The target is arsenate reductase from Roseobacteraceae.

Target sequence: MILYGLKNCDTCRAARKALKDIEFVDVREDGMPADVLDAALARFGKALLNTRSTTWRGLDEAERARPERDLLVVHPTLMKRPLIADGDEMHLGWGKDVQAALDV

Starting binder sequence: SLEDYRRLRDRLLEIARANERGEYPDPYDAVDALESARDNFDPFSDDLAAEIADRLYRIEELIRAGQPAEARRLLERYFPPDDPEIRRLLQ

Predicted starting complex, target first:
């Protein structure tokens, strides 16, 4: 089970504390494996992309028109977080549904 | 709600003050913290989300430019405890 997020994200910290000893990947520092990103995009589609972020609002029209995958490679903070991968399963965010699914 | 907005404001200000004190080793660490705090706030509308993001963007520009004290001061001006525009957009 691996948690993808940012070290300074309050929600990511809460999930790491609740999930104890989960492997953590900081997507700004370490990036996200291409296969994990592709699987997340297939699973969540547009829901993976945070277009309400200040990162998104700082992009010009040409940048916003790029494929979502390319945007997430260049701008990791556009990914909603945490993304939790456990084998073939993926969970996005830290809502009550995710917490219940992970027996937290 | 206005209470949820005030909780967001307080957290943003806490982060900006911590950054001004040098508690973040890299300006992008402080920016990540601000963005993550904003993401925990549910605006209920695209207009409110846009307004908050626009205000926060300018503060983050100052942080990236190495002006943490100016960023904290601007945050206090842009995110007052009771802002007429934010209140209107919450309704």
């Amino acid at each position: 089970m691996i948690l993808y997020g940012l070290k300074n994200c309050d929600t990511c910290r809460a999930a790491r504390k609740a999930l104890k000893d989960i492997e953590f990947v900081d997507v700004r520092e370490d990036g996200m494996p291409a296969d994990v990103l592709d699987a997340a995009l297939a699973r969540f589609g547009k829901a993976l992309l945070n277009t309400r972020s200040t990162t998104w609002r700082g992009l010009d029209e040409a940048e916003r028109a790029r494929p979502e995958r390319d945007l997430l490679v260049v701008h990791p903070t556009l990914m909603k977080r945490p993304l939790i991968a456990d084998g073939d399963e993926m969970h996005l965010g830290w809502g009550k549904d995710v917490q219940a699914a992970l027996d937290v | 709600s206005l209470e949820d907005y005030r909780r967001l404001r307080d957290r943003l200000l806490e982060i900006a003050r911590a950054n001004e004190r040098g508690e973040y080793p890299d300006p992008y660490d402080a920016v990540d913290a601000l963005e993550s705090a904003r993401d925990n706030f549910d605006p209920f509308s695209d207009d409110l989300a846009a307004e908050i993001a626009d205000r926060l963007y300018r503060i983050e520009e100052l942080i990236r430019a190495g002006q943490p004290a100016e960023a904290r001061r601007l945050l206090e001006r842009y995110f007052p405890p009771d802002d007429p525009e934010i209140r209107r957009l919450l309704q």

All structures and outcomes here are computed predictions, and none comes from an experiment.

## Round 1: E35->T/D54->Y

With E35->T/D54->Y in the binder, predicted binding goes down. In the parent, here the starting design, E35 on helix 2 rests against target T54 and hydrogen-bonds to its side chain and backbone. D54 on helix 3 forms a salt bridge with target R57. Threonine has less reach and tyrosine has no charge, so either could hurt, but the variant cannot be placed reliably on the target. The parent stays.

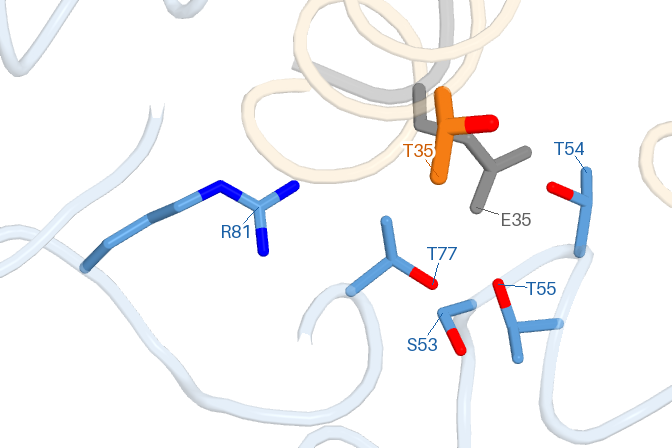
E35->T near target S53, T54 and T55, with the old side chain in gray, the new one in orange and target residues in blue. The close-ups each come from a single predicted structure, whose polar contacts are dashed; some don't hold up in repeat predictions, and the text doesn't count them.

## Round 2: D29->Y/L56->N

Binding-wise, the D29->Y/L56->N variant is predicted to be impaired. D29 on helix 2 pairs with target K7 and hydrogen-bonds to target N8, though it lies near the like charge of target E29. L56 on helix 3 only grazes target T54. The variant's binding mode is uncertain. Losing the salt bridge may matter, as may asparagine's poor fit to a helix. Neither substitution is kept.

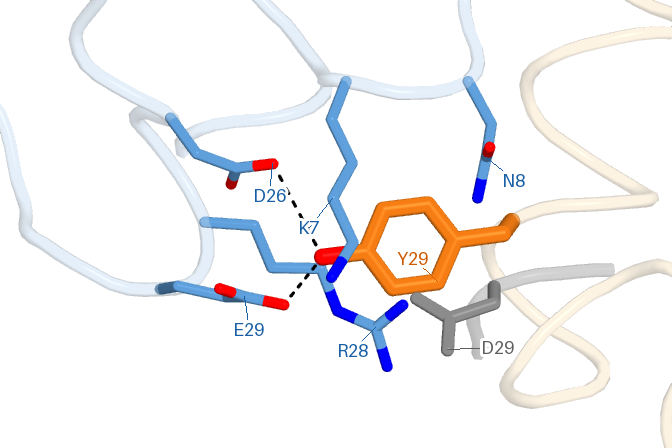
D29->Y beside target K7, N8, R28 and E29.

## Round 3: R11->T/A53->V

The binding outlook for R11->T/A53->V is computed to be negative. R11 on helix 1 forms a salt bridge with target D10 while sitting near target R13, and A53 on helix 3 lies against target R57. No dependable arrangement emerges for the variant. Threonine cannot keep the charge pair, and both new side chains are beta-branched, which might strain their helices. The parent stays.

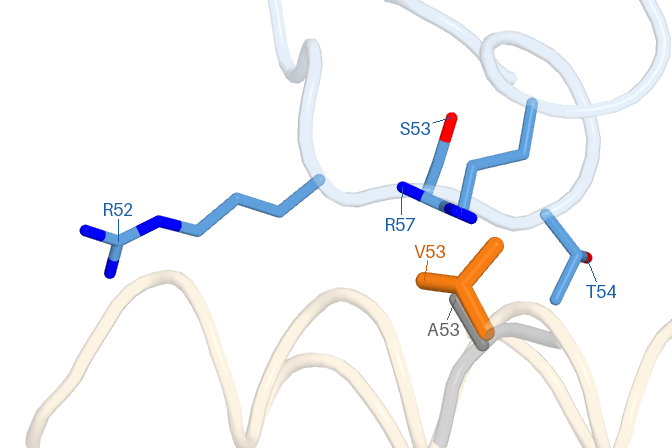
A53->V, with the variant overlaid on the parent's pose, near target R52, T54 and R57.

## Round 4: D29->N/E35->V

In summary, D29->N/E35->V is a predicted setback. Both substitutions remove an acid from helix 2. Asparagine lacks the charge D29 offers target K7, and valine cannot supply E35's hydrogen bonds to target T54. These explanations remain inferences, because the new contacts cannot be assigned. Both substitutions are dropped.

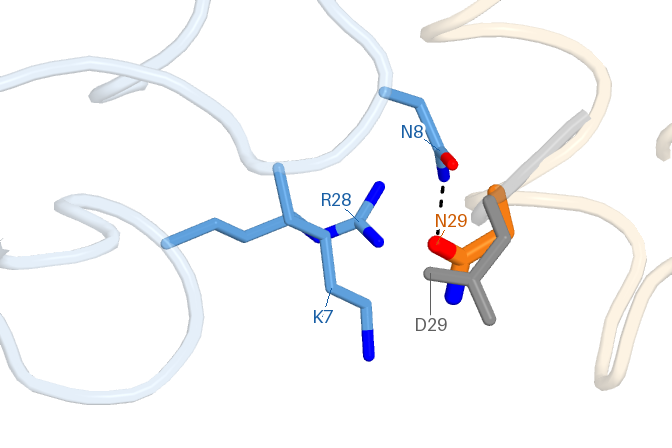
D29->N beside target K7, N8 and R28.

## Round 5: D32->L/R38->M

The D32->L/R38->M form of the binder is expected to grip the target less tightly. On helix 2, D32 fits against target L6 and R28 and forms a salt bridge with the latter, whereas R38 merely skims target N50, R52, S53 and T54. The lost charge pair at 32 is a plausible cause, though the modelled complex is too uncertain to confirm it. The parent stays.

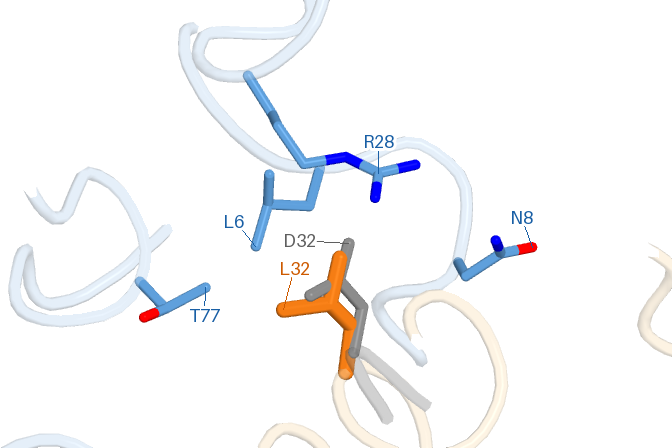
D32->L among target L6, N8, R28 and T77.

## Round 6: A53->T/L56->Y

With A53->T/L56->Y, predicted binding stays about where it is. T53 keeps alanine's contact with target R57 and adds a hydrogen bond to the backbone of target R52. Y56, like leucine, only brushes target T54. Binder D29 also no longer sits close to target E29. This part of helix 3 seems to accept these larger side chains without net benefit, and they are not carried forward.

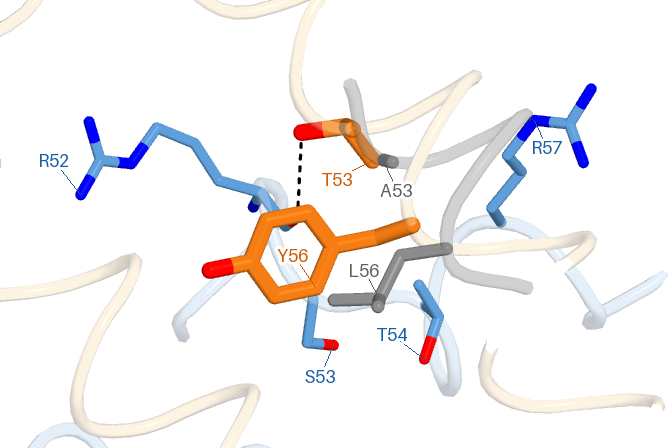
A53->T/L56->Y facing target R52, S53, T54 and R57.

## Round 7: A49->D/A53->D

In modelled binding, the A49->D/A53->D variant is essentially unchanged. The helix 3 alanines lie against target R52 and R57, respectively. D49 now forms a salt bridge with target R52, and D53 makes a backbone hydrogen bond to target R57, which binder Y57 also contacts. Binder R38 gains a backbone hydrogen bond to target R52 but comes near its positive charge. That repulsion, or the cost of stripping water from the acids, may offset the gains. The parent stays.

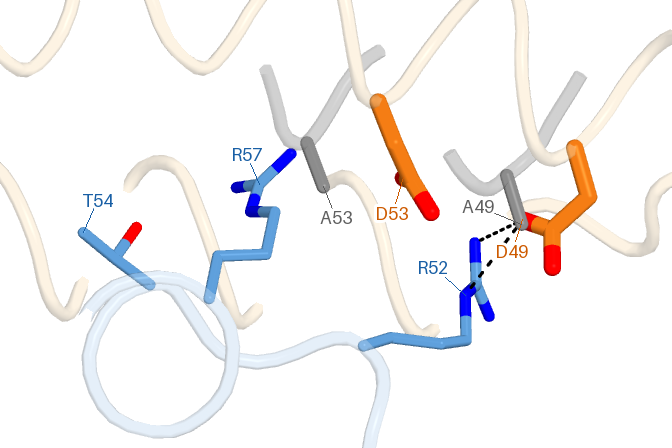
A49->D/A53->D beside target R52, T54 and R57.

## Round 8: R11->N/E35->H

The predicted binding outlook for R11->N/E35->H is strongly negative. Asparagine gives up the salt bridge to target D10, and histidine puts a ring where glutamate hydrogen-bonds to target T54. Disturbing both sites at once may explain the large drop, but there is no trustworthy placement from which to judge. The variant is dropped.

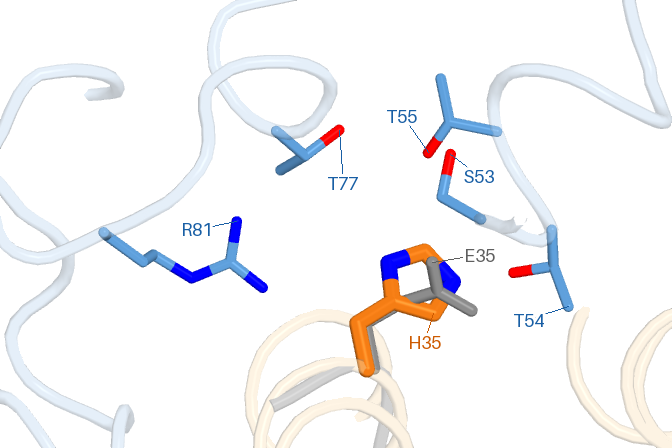
E35->H, with the variant overlaid on the parent's pose, near target S53, T54 and T55.

## Round 9: Y24->H/D54->E

Overall, Y24->H/D54->E is computed to be a roughly neutral change. Loop residue Y24 leans on target N8, which the smaller histidine hardly reaches. E54 keeps the negative charge but loses the salt bridge to target R57. Neither original contact appears essential. The parent stays.

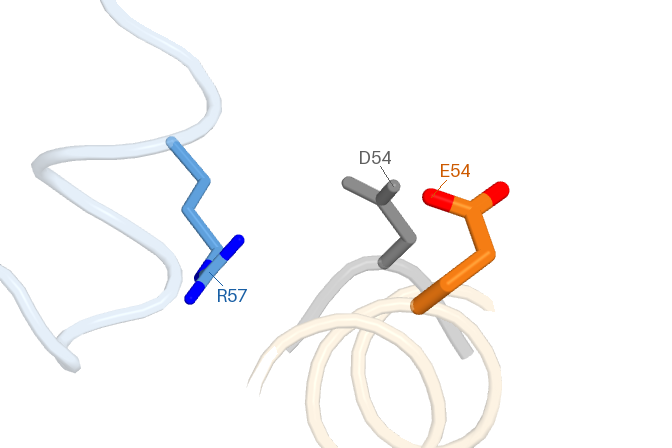
D54->E near target R57.

## Round 10: R38->F/D42->E

The R38->F/D42->E form is predicted to grip the target far more tightly. F38 on helix 2 makes only glancing contact with target R52 and T54, and loop position 42 has no stable partner before or after. Binder E35 gains hydrogen bonds to the side chain and backbone of target T55 while losing its packing against target T54.

Removing a positive charge near target R52 may help, but the direct contacts do little to explain so large a gain, and neither substitution is tested alone. This variant becomes the parent.

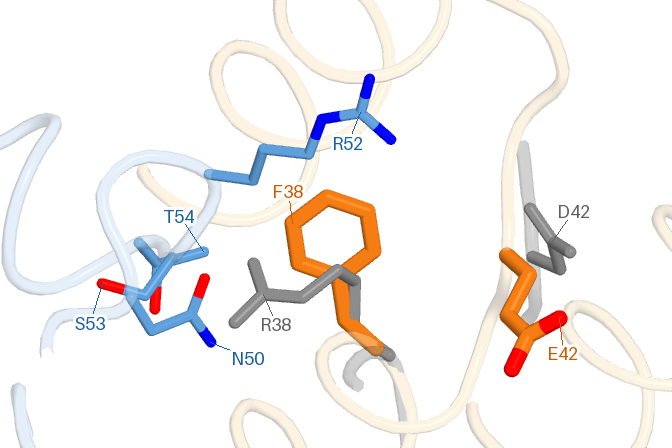
R38->F/D42->E near target N50, R52, S53 and T54.

## Round 11: D39->Y/E60->S

With D39->Y/E60->S, computed binding falls. D39 on helix 2 hydrogen-bonds to target N50 and forms a salt bridge with target R81. Tyrosine instead lies against target N50, K80 and R81 and bonds to the backbone of that arginine. On helix 3, S60 loses glutamate's hydrogen bond and packing with target T54. Elsewhere, binder E35 gains packing with target T54 and T77, and binder D29 loses its bond to target N8. The added packing apparently cannot replace the polar contacts, and the parent stays.

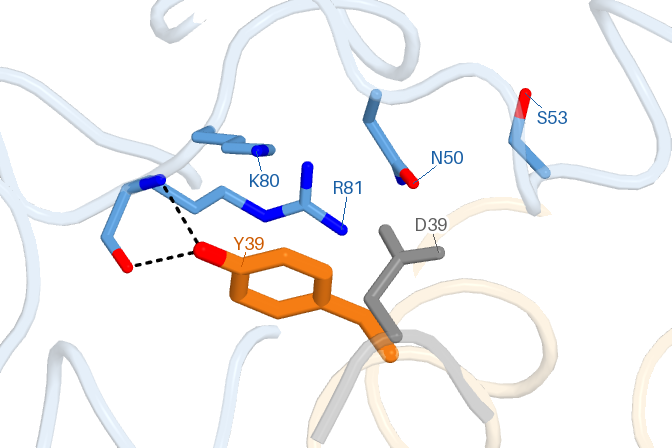
D39->Y among target N50, K80 and R81.

## Round 12: E35->S/P43->D

Binding-wise, the E35->S/P43->D variant is predicted to be improved. E35 rests on target S53 and hydrogen-bonds to target T54 and T55, whereas serine just brushes target T54. In the loop, P43 grazes target R52, and D43 has no lasting contact.

The lost contacts do not explain a gain. A small polar residue may be cheaper to bury than glutamate, or replacing proline with an acid may suit a loop near target R52. Both substitutions join the parent.

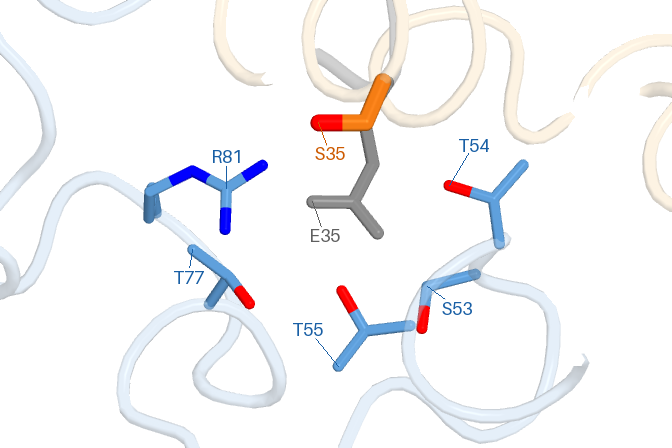
E35->S beside target S53, T54 and T55.

## Round 13: S1->G/D39->N

S1->G/D39->N amounts to a predicted setback. Position 1, at the binder's N terminus, has no stable target contact in either form. N39 retains the hydrogen bond to target N50 but loses the salt bridge to target R81. Since asparagine is close to aspartate in shape, the missing charge is the likelier cause. Neither substitution is kept.

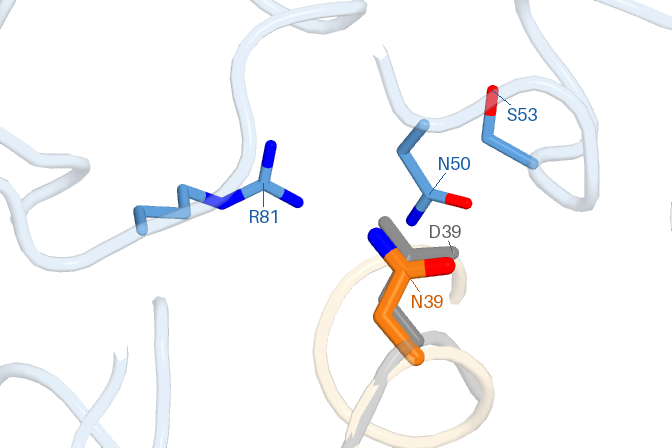
D39->N near target N50, S53 and R81.

## Round 14: E42->W/D46->E

The E42->W/D46->E form is expected to hold the target about as tightly as the parent. Loop residue 42 now hydrogen-bonds to target R52 through its own backbone, which tryptophan does too. On helix 3, E46 preserves D46's salt bridge to the same arginine. Keeping both interactions probably accounts for the tolerance. The parent stays.

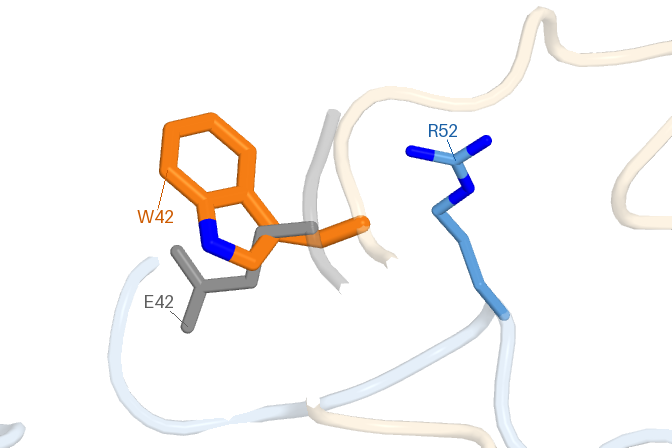
E42->W beside target R52.

## Round 15: D39->Y/S45->W

With D39->Y/S45->W, predicted binding drops sharply. Y39 lies against target N50, K80 and R81 without aspartate's hydrogen bond or salt bridge. In the loop, S45 makes a backbone hydrogen bond to target R52 that W45 loses, perhaps because its bulk shifts the chain. Both losses may contribute, and the variant is dropped.

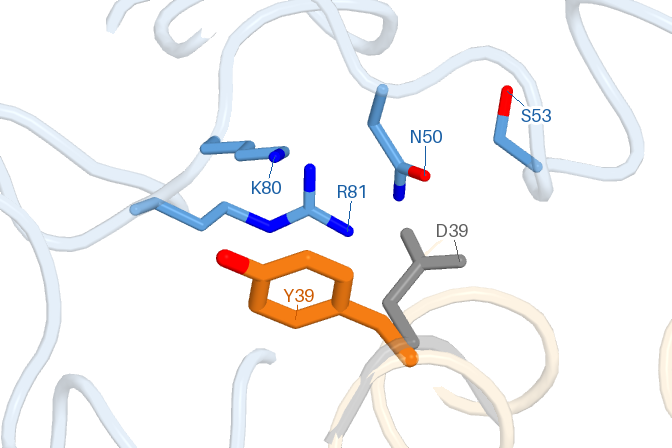
D39->Y facing target N50, S53, K80 and R81.

## Round 16: N40->Q/E51->V

The modelled binding outlook for N40->Q/E51->V is positive. N40 on helix 2 hydrogen-bonds to target T11, while the longer glutamine only skims target D10 and T11. Position 51 on helix 3 has no stable target contact either way. The contacts leave the gain unexplained, although glutamine generally suits a helix better than asparagine. Both substitutions pass into the parent.

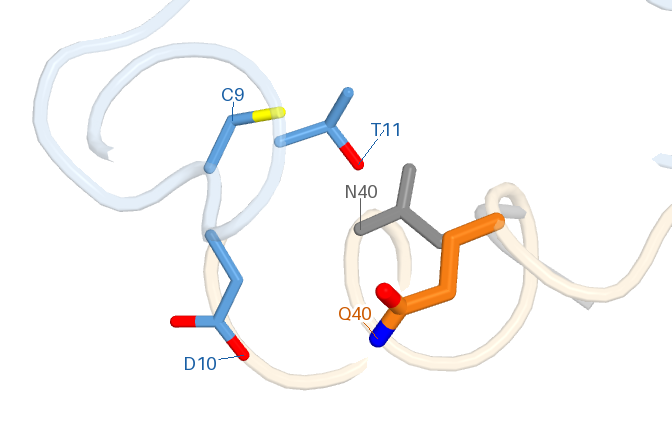
N40->Q near target C9, D10 and T11.

## Round 17: S36->W/D46->Q

In summary, S36->W/D46->Q is a large predicted setback. S36 on helix 2 tucks against target C9 and hydrogen-bonds to target R81, a spot that probably has no room for tryptophan. Q46 also lacks the charge D46 offers target R52. The variant has no reliable binding mode, so crowding is only an inference. The parent stays.

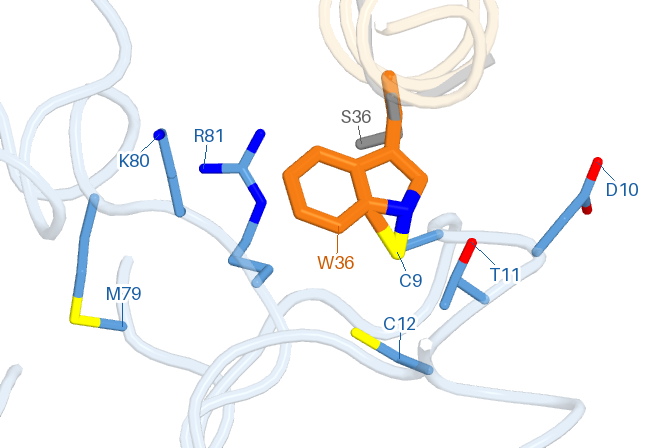
S36->W among target C9, T11, C12 and R81.

## Round 18: A33->S/D39->F

In computed binding, the A33->S/D39->F variant is severely impaired. On helix 2, A33 hardly meets target N8, while serine hydrogen-bonds to its backbone. Binder A49 also gains contact with target R52. F39 rests against target N50, K80 and R81 but gives up aspartate's hydrogen bond and salt bridge. This fits the earlier signs that position 39 needs its acid. Neither substitution is kept.

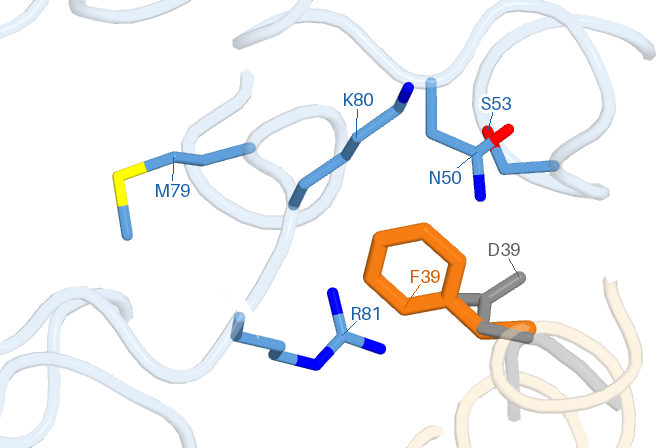
D39->F beside target N50, K80 and R81.

## Round 19: D29->E/A33->V

The predicted binding outlook for D29->E/A33->V is strongly negative. Glutamate keeps the charge at binder position 29 but loses the salt bridge to target K7 and the hydrogen bond to target N8. V33 presses against target N8, which alanine only grazes.

Binder Y28 loses its packing with target R28, as does binder D32 with target L6 and R28. Meanwhile, binder Q40 gains a hydrogen bond and packing with target T11, and binder A49 meets target R52. The extra bulk may lever one end of helix 2 off the target. The parent stays.

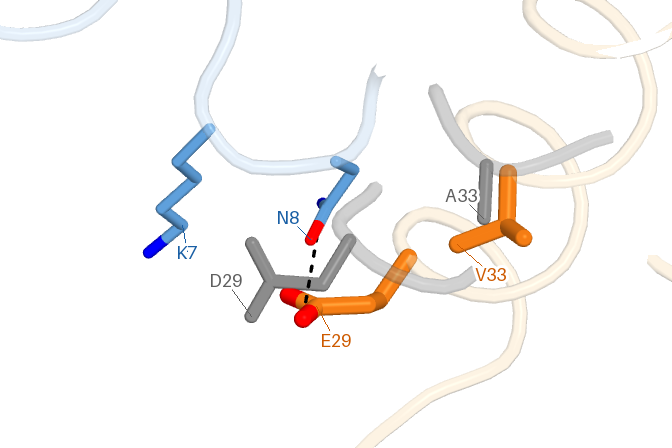
D29->E/A33->V beside target K7 and N8.

## Final design

The best design is the parent from round 16, carrying E35->S/R38->F/N40->Q/D42->E/P43->D/E51->V. It is predicted to bind far better than the start, and its interface is modelled with confidence.

Final sequence: SLEDYRRLRDRLLEIARANERGEYPDPYDAVDALSSAFDQFEDFSDDLAAVIADRLYRIEELIRAGQPAEARRLLERYFPPDDPEIRRLLQ

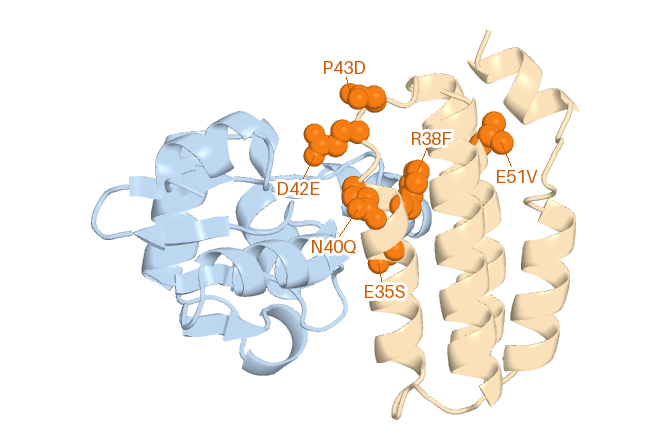
The final complex, with the target in pale blue, the binder in pale orange and side chains that differ from the start as orange spheres.

## What the target wants

The predictions favor an acidic binder face matched to the target's basic residues. On helix 2, that means aspartate at 29 for target K7 and N8, at 32 for target R28, and at 39 for target N50 and R81. Small S36 fits against target C9 and R81, Y28 rests on target R28, and R11 on helix 1 pairs with target D10.

Target R52 is held by the backbone of binder loop residues 42, 44 and 45 and by an acid at 46, either aspartate or glutamate. On helix 3, A53 meets target R57, Y57 meets target G58, and L56 and E60 meet target T54, with E60 supplying a hydrogen bond.

The favored pairs are F38 with E42, S35 with D43, and Q40 with V51. Their side chains make little direct contact, and credit within each pair is unresolved. Although every substitution comes with a partner, the predictions argue against neutral or aromatic residues at 39, removing the charges at 11, 29 and 32, tryptophan at 36 or 45, and enlarging 29 and 33 together.